The starting design is an antibody Fv that sits mainly against a helix of its target, an acyl carrier protein from Actinomycetes.

Target sequence: MPESTTGLRERVTGIISDQFDVPSERIRPEATFADLDLDSLALIELAAVLEEELDVQVTDQSVTMNDTLGKVLELLEAKGAAS

Starting design: VH: QVQLVQSGAEVKKPGSSVKVSCKASGGSRSTNVFGWVRQAPGQGLEWVGSVAPLLELTNYARKFQGRVTITADKSSNIAYMELTSLRFEDTAVYYCARLVIVEVEDGGKPKRKFLDVWGQGTTVTVSS VL: QSALTQPPSASGSPGQSVTISCTGTYNDPRLMKYVSWYQQHAGKVPKLMIFEVKYRPSGVPDRFSGSKSGNTASLTVSGLQAEDEADYYCSSLLARTLTVVFGGGTKLTVL

Here is the predicted structure of the unmutated complex.
């Protein structure tokens, strides 16, 4: 069963804030990964961390620097990220 | 364990093309980034290009722009490098390698770790 | 020309220490951020010895160490042994493009 959008958002926000040193006030669903100052290496790292932490494959679709956090949250929700 | 197994040696004529494959096996994840490195006889390591399928990102060394195409097939976990308009100086061993960047340690921050897994190399000989 | 310059050769006697430099041809902090070192014996695949400037992968002896200062990264091999005779390459990963630059390599001879 997918985690609620609020719970999943809080968990992903925590990962980005704590593990990639992004201030939590900048981490909003409408922000792109470029807006968060994440480069290509960081985005690969984030995808790997999310797969490990959420026990899900997030990567059967492409994710680019101009995609938003909201898009990734929708992908994770569709993959049944655990609550 | 991730292993990279490359296609076999090739003998090619000048002006032809070669396509080398690199299959990742074992515990590979869809976040693989494939790099291609070549080494001509008696010469150093030379970066050819890379592909990150997740990001739809491909970059080539300037020297190879226009002659090289690097692709990856996420469903089979195979990367390819095709080099066209072959010249005698393209004779080299061509390696694929994986940039593996993930560990979570010490209460949650990922440590950037480049677990450098190399394929066995594919010898390409350009001869008339 | 490569953006990373290495001396073409280095040498030392068994038990000594040798340092191999890797200097950027232009001054850019991003060039020195993700430096790796590779050992290559003749006819063999390169082996990662140091990543991210100073960290050793599992199985690499602690007599191999890395550091940087300014625009130069360094590999130090202490307690030289005959099996350390090889070619050594530095590299830099450019994080924005996931591209790699190699130095020209250093042939280490153990006298």
């Amino acid at each position: 069963m997918p985690e609620s959008t609020t719970g999943l958002r809080e968990r992903v926000t925590g990962i980005i804030s704590d593990q990639f040193d992004v201030p939590s006030e900048r981490i909003r669903p409408e922000a792109t990964f470029a807006d968060l100052d994440l480069d290509s290496l960081a985005l690969i790292e984030l995808a790997a961390v999310l797969e490990e932490e959420l026990d899900v494959q997030v990567t059967d679709q492409s994710v680019t620097m101009n995609d938003t956090l909201g898009k990734v949250l929708e992908l994770l929700e569709a993959k049944g990220a655990a609550s | 364990q991730v292993q990279l197994v490359q296609s076999g040696a090739e003998v090619k004529k000048p002006g032809s093309s070669v396509k080398v494959s690199c299959k990742a096996s074992g515990g590979s994840r869809s976040t693989n980034v494939f790099g291609w490195v070549r080494q001509a006889p008696g010469q150093g390591l030379e970066w050819v290009g890379s592909v990150a399928p997740l990001l739809e990102l491909t970059n080539y060394a300037r020297k190879f722009q226009g002659r090289v195409t690097i692709t990856a097939d996420k469903s089979s976990n195979i990367a390819y490098m095709e080099l066209t308009s072959l010249r005698f100086e393209d004779t080299a061993v061509y390696y694929c390698a994986r940039l593996v960047i993930v560990e979570v340690e010490d209460g949650g921050k990922p440590k950037r770790k480049f677990l450098d897994v190399w394929g066995q190399g594919t010898t390409v000989t350009v001869s008339s | 020309q490569s953006a990373l310059t290495q001396p073409p050769s280095a040498s030392g006697s068994p038990g000594q220490s040798v340092t191999i430099s890797c200097t950027g041809t232009y001054n850019d902090p991003r060039l020195m951020k993700y430096v790796s070192w590779y050992q290559q014996h003749a006819g063999k695949v390169p082996k990662l010895m140091i990543f991210e400037v100073k960290y050793r992968p599992s199985g690499v002896p602690d007599r191999f160490s890395g550091s940087k200062s300014g625009n130069t990264a360094s590999l130090t091999v202490s307690g030289l042994q005959a099996e350390d005779e090889a070619d050594y390459y530095c590299s830099s990963l450019l994080a924005r493009t996931l591209t790699v630059v190699f130095g020209g390599g250093t042939k280490l001879t153990v006298l």

Numbering is sequential along each chain. Binder residues are marked VH or VL, and unmarked residues belong to the target. The light chain gathers around S40 and L41, while VH V33, L54 and L55 pack on I44. CDR-H2 also reaches the loop holding S62 and V63, and CDR-H3 stretches across E45 and V49 to Q19. All structures and binding effects here, however believable, come from computation and have not been measured. Each round is compared with the baseline, the best design so far.

Round 1 introduces VH R29W/L54G/R112Q, which is expected to reduce affinity sharply. In CDR-H2, VH G54 keeps the backbone hydrogen bond to V63 but has no side chain to cover I44. In CDR-H3, VH Q112 trades a salt bridge with E45 for a hydrogen bond, and in CDR-H1, VH W29 finds no stable partner. The cost cannot be divided among them.

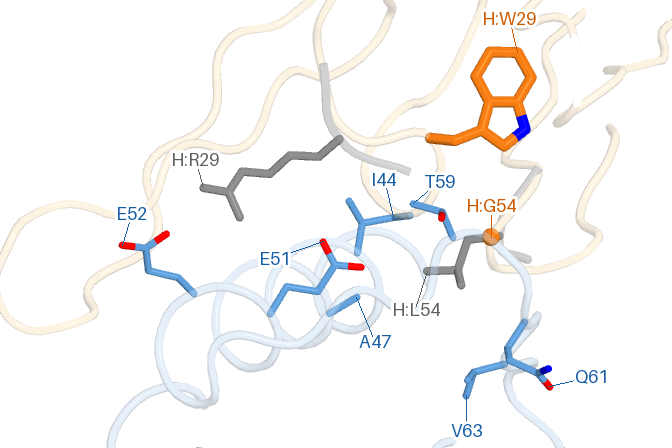
VH L54G and R29W near target I44, E51 and V63, with old side chains gray, new ones orange and target residues blue. Throughout, dashed lines are the polar contacts of just the one model drawn; the text goes by what most predictions agree on, which may be fewer bonds.

Round 2 tests VH L54V/G108S, and the predicted effect is negative. Valine also keeps the bond to V63 and loses I44, perhaps because it is too short. VH S108 only grazes Q19, where glycine made a backbone hydrogen bond.

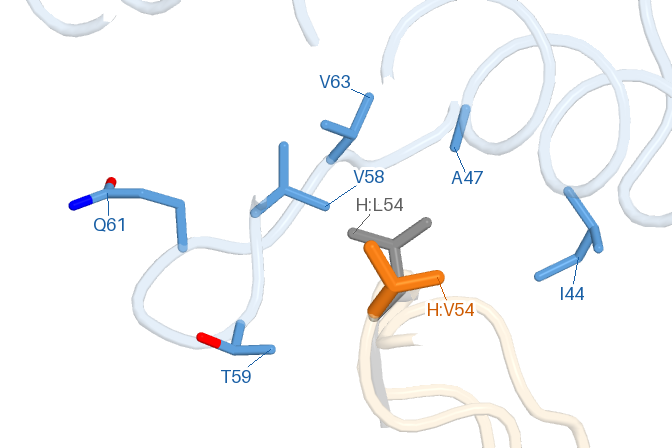
VH L54V beside target I44, A47 and V63.

In round 3, VH R29Y/L55I with VL A95D is much less likely to bind, by the model. VH I55 retains leucine's contacts with S40, L43 and I44, and VH Y29 makes no lasting contact. In CDR-L3, VL D95 loses the backbone hydrogen bond to L41 and brings a negative charge close to D39, a plausible source of repulsion.

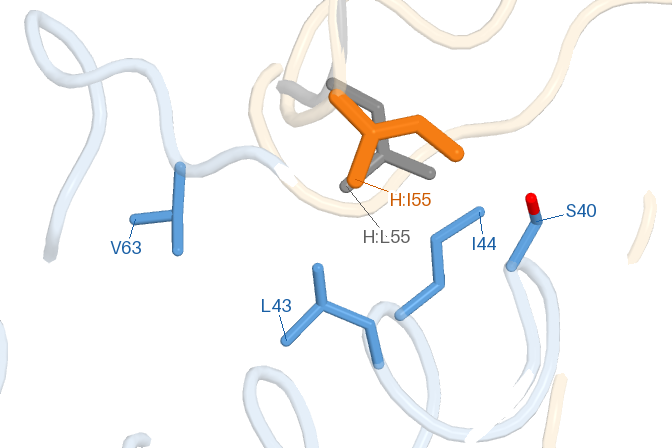
VH L55I against target S40, L43 and I44.

Round 4 combines VH E56N/G108H with VL L98M, and the predicted effect is strongly negative. VH N56 lets go of S62, VH H108 lets go of Q19, and VL M98 packs on L41 and I44 instead of S40 and L41. The pose shifts and VH L54 loses its bond to V63, which the new packing elsewhere apparently cannot offset.

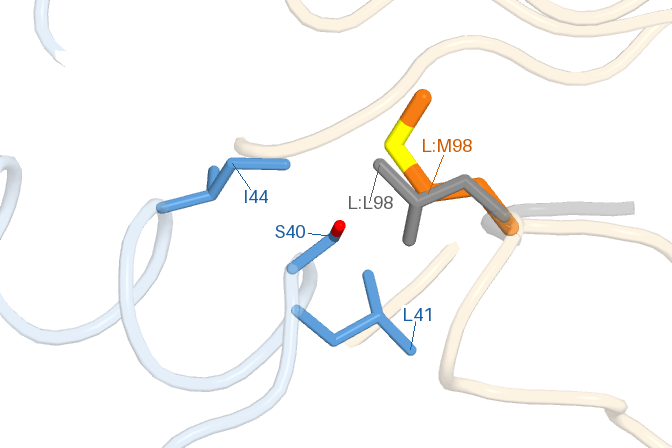
VL L98M near target S40, L41 and I44.

For round 5, VH S30L/L55S/K109N is expected to reduce affinity greatly. The model cannot place this variant with confidence, so its contacts are unknown. Leucine lacks the hydroxyl that VH S30 can offer E51, and serine lacks the hydrophobic bulk that VH L55 lays on L43 and I44. Either change could matter.

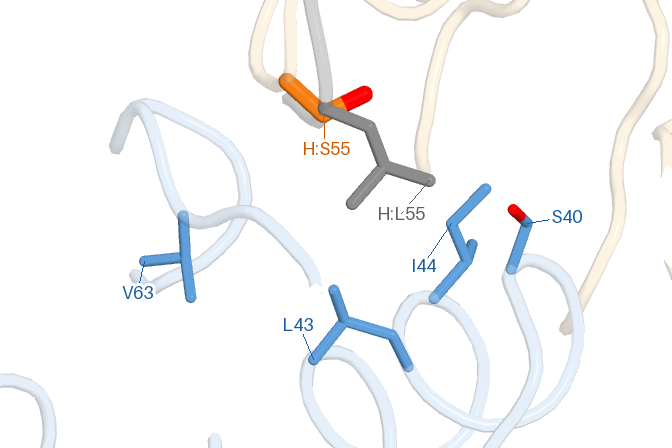
VH L55S with target S40, L43 and I44.

Round 6 pairs VH R112G with VL Y34I, which is expected to enhance affinity. The contacts do not explain why. The salt bridge to E45 disappears, VL I34 in CDR-L1 only brushes L41 where tyrosine packed on it, and VL E52 comes near the like-charged E45. Both substitutions enter the baseline.

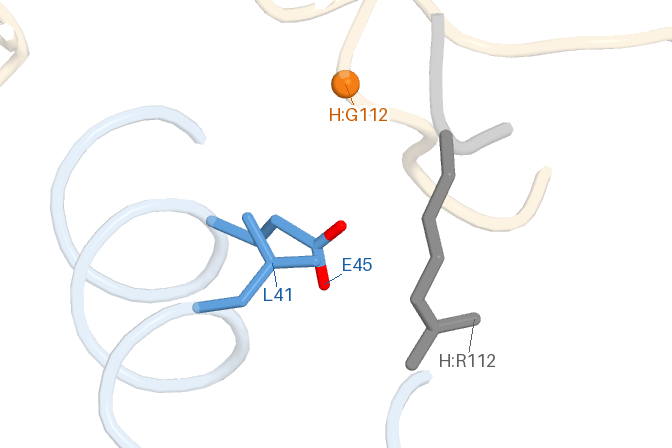
VH R112G near target L41 and E45.

With VH L55V/K111H in round 7, binding is far less likely, by the model. VH V55 still touches L43 and I44 but not S40, and VH H111 loses a marginal contact with E45. The neighboring VH L54 stops packing on I44 and V63, suggesting that a change at VH 55 can unsettle the loop around it.

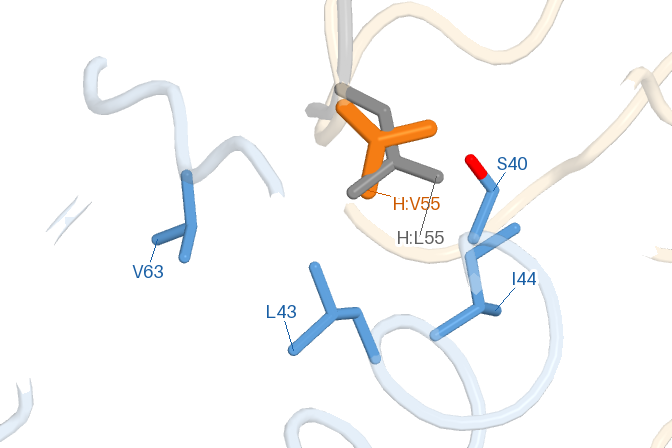
VH L55V among target S40, L43, I44 and V63.

Round 8 brings VH L54Y/K109N, with a large negative predicted effect. No reliable pose emerges. In the baseline, VH L54 fits against I44, S62 and V63, where an aromatic ring may be too bulky. VH K109 forms a salt bridge with D21 that neutral asparagine cannot reproduce.

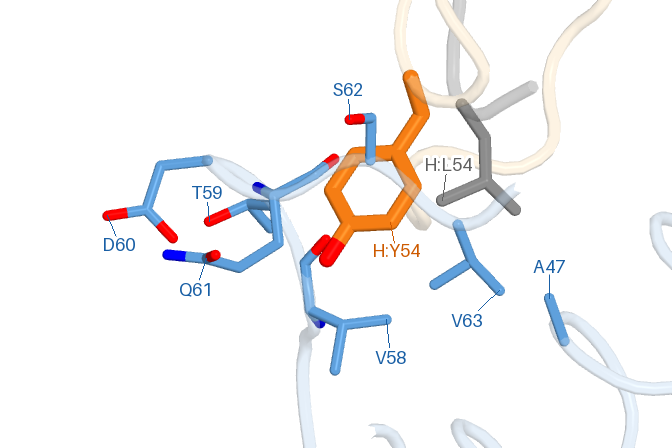
VH L54Y near target T59, S62 and V63, with the variant laid onto the baseline pose.

In round 9, VH V33I/K109V/P110L is expected to reduce affinity steeply. Again the placement is uncertain. The substitutions enlarge a side chain that packs on I44, remove the charge facing D21, and replace a proline lying on Q19, F20, E45 and V49. Losing that rigid ring might loosen CDR-H3.

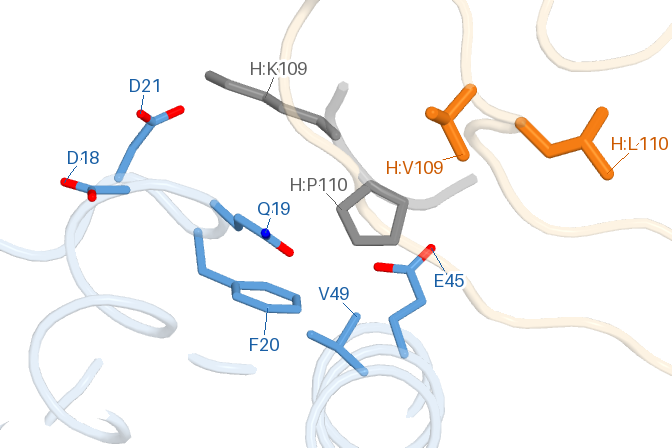
VH P110L and K109V near target Q19, F20, D21 and V49, with the variant laid onto the baseline pose.

Round 10 makes VH I101L/K111T, and the model finds it much less likely to bind. VH I101 packs on E45 and A48, whereas leucine, equal in size but branched differently, holds neither. VH T111 stays as peripheral as the lysine. Shape may therefore matter at VH 101, although VH L54 also loses I44.

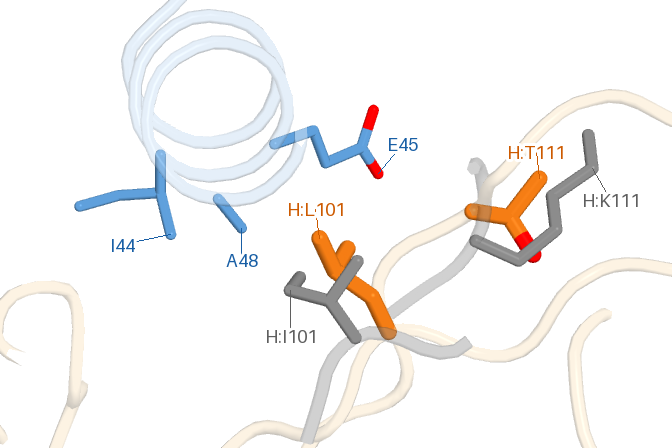
VH I101L and K111T beside target I44, E45 and A48.

The substitutions in round 11 are VH S28Y/L55V, and their predicted effect is markedly negative. VH 28 has no stable contact before or after. Valine keeps all of leucine's partners this time, yet VH V33 and L54 both come off I44. A new salt bridge from VH R29 to E51 does not appear to compensate.

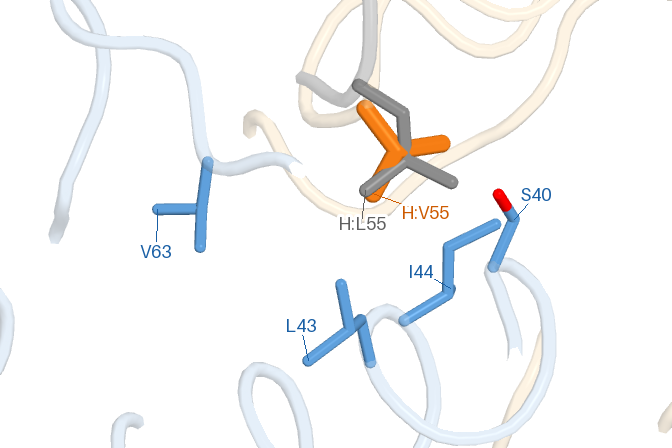
VH L55V facing target S40, L43 and I44.

Round 12 tries VH T31R/L55I, which is expected to reduce affinity. VH R31 keeps the packing on A48 and adds a salt bridge with E51, while VH I55 keeps leucine's partners. The clearest loss is VH L54's packing on V63. Isoleucine, like valine, branches near the backbone and may fit this loop less comfortably.

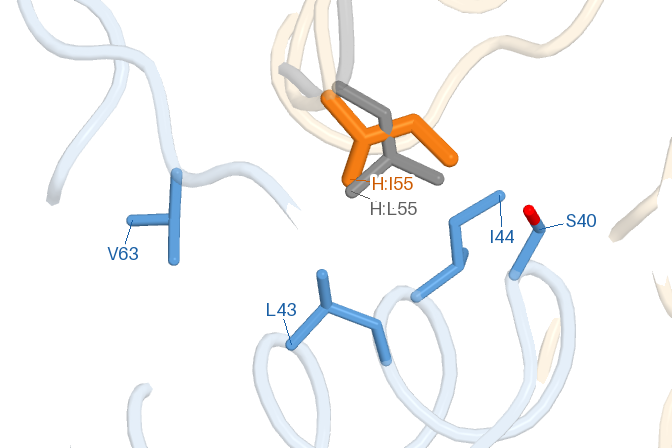
VH L55I next to target L43, I44 and V63.

In round 13, VH R29L/T31K with VL L98I has a strongly negative predicted effect. Without a trustworthy pose, the cause remains open. VH R29 was only grazing T59, but the other substitutions alter established packing, that of VH T31 on A48 and of VL L98 on S40 and L41.

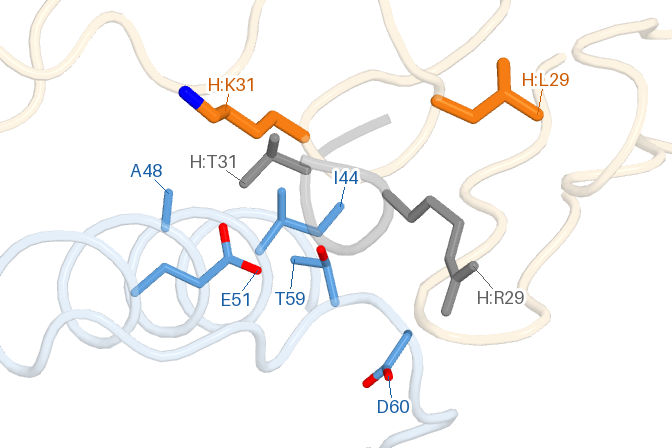
VH T31K and R29L near target A48, E51 and T59.

Round 14 introduces VH R29L/G112R/D116W, which is more likely to bind, by the model. VH L29 packs on T59. The restored VH R112 forms a salt bridge with E45, hydrogen-bonds to Q19 and packs on E45 and V49, using both its charged tip and its long stem. VH W116, like the aspartate, has no steady target contact. VH K109 loses D21 and VH P110 loses F20 and E45, so CDR-H3 seems to exchange one grip for another. No single substitution can claim the gain, and all are carried into the baseline.

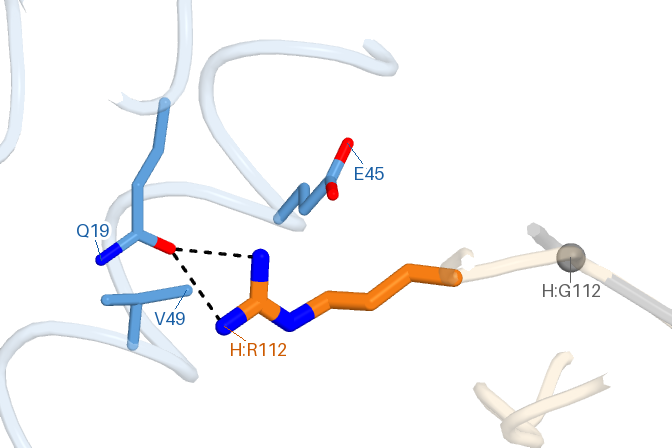
VH G112R with target Q19, E45 and V49, with the old binder laid onto the new pose.

Round 15 joins VH F114Y to VL L93H, and affinity is expected to fall. Both positions still pack on L41, and VH Y114 adds a hydrogen bond to E45. One possible reason is that polar groups pay a desolvation cost beside the hydrophobic L41.

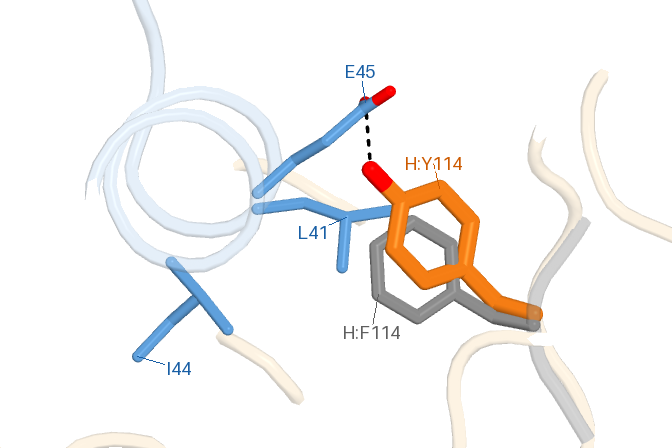
VH F114Y against target L41, I44 and E45.

For VH L54M/L57G in round 16, the predicted effect is about neutral. In this baseline, VH L54 contributes only its backbone bond to V63. Flexible methionine keeps that bond and packs on L43, I44, A47, T59 and V63. Meanwhile VH G57 gives up a faint contact with S40, VH L29 leaves T59 and VH S30 leaves E51. Gains and losses may cancel, and the baseline is unchanged.

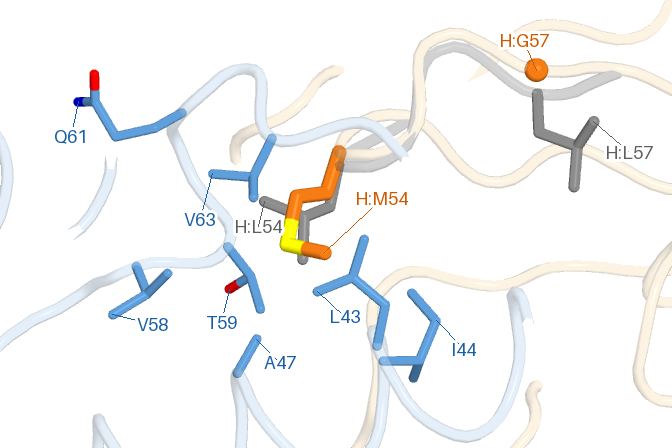
VH L54M and L57G near target L43, I44, A47, T59 and V63.

Round 17 tests VH S28N/T31V/L55Y, which the model finds less likely to bind. VH N28 loses the hydrogen bond that serine now makes to E51, VH V31 keeps I44 but not A48, and VH Y55 no longer packs on S40. VH V33 and E56 also lose their packing on I44 and hydrogen bond to S62, respectively, suggesting a poorer fit across CDR-H1 and CDR-H2.

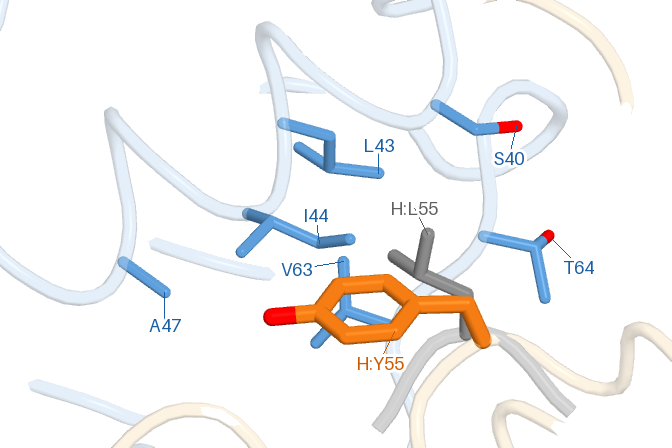
VH L55Y beside target S40, L43 and I44.

The best design overall is the one from round 14. It differs from the start by VH R29L/D116W and VL Y34I, has a confidently modelled interface, and is expected to have higher affinity.

Final design: VH: QVQLVQSGAEVKKPGSSVKVSCKASGGSLSTNVFGWVRQAPGQGLEWVGSVAPLLELTNYARKFQGRVTITADKSSNIAYMELTSLRFEDTAVYYCARLVIVEVEDGGKPKRKFLWVWGQGTTVTVSS VL: QSALTQPPSASGSPGQSVTISCTGTYNDPRLMKIVSWYQQHAGKVPKLMIFEVKYRPSGVPDRFSGSKSGNTASLTVSGLQAEDEADYYCSSLLARTLTVVFGGGTKLTVL

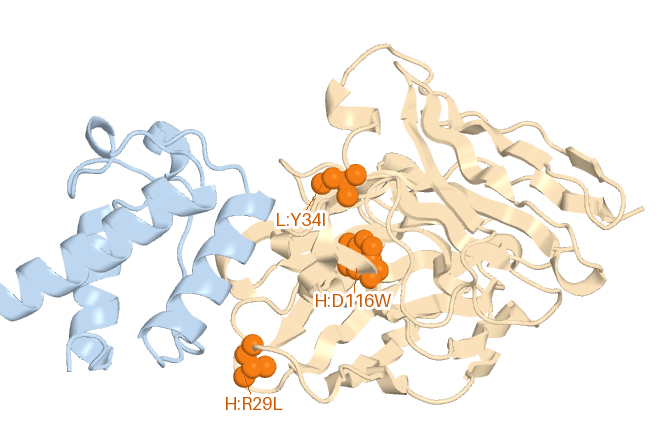
The whole final complex, with the target pale blue, the binder pale orange and side chains that differ from the start as orange spheres.

The predictions favor a binder that covers the target's L41, L43 and I44 with well-fitting, largely nonpolar side chains. VH F114 and VL L93, A95 and L98 surround L41, while VH T31, V33 and L55 cover I44. Leucine looks preferable at VH 55, where every replacement appears in a variant predicted to bind less well, though always alongside other changes. VH 54 seems to suit leucine or methionine, with its backbone bonded to V63.

Around this core, the predictions favor serines at VH 28 and 30 for E51, glutamate at VH 56 for S62, and backbone bonds from VL A95 and R96 to L41 and S40. Arginine at VH 112 suits E45 and Q19, although round 6 shows that it is not indispensable. The model argues against an acidic residue near D39, added polarity beside L41, and small or aromatic side chains at VH 54 and 55. An extra salt bridge or hydrogen bond does not by itself ensure higher predicted affinity.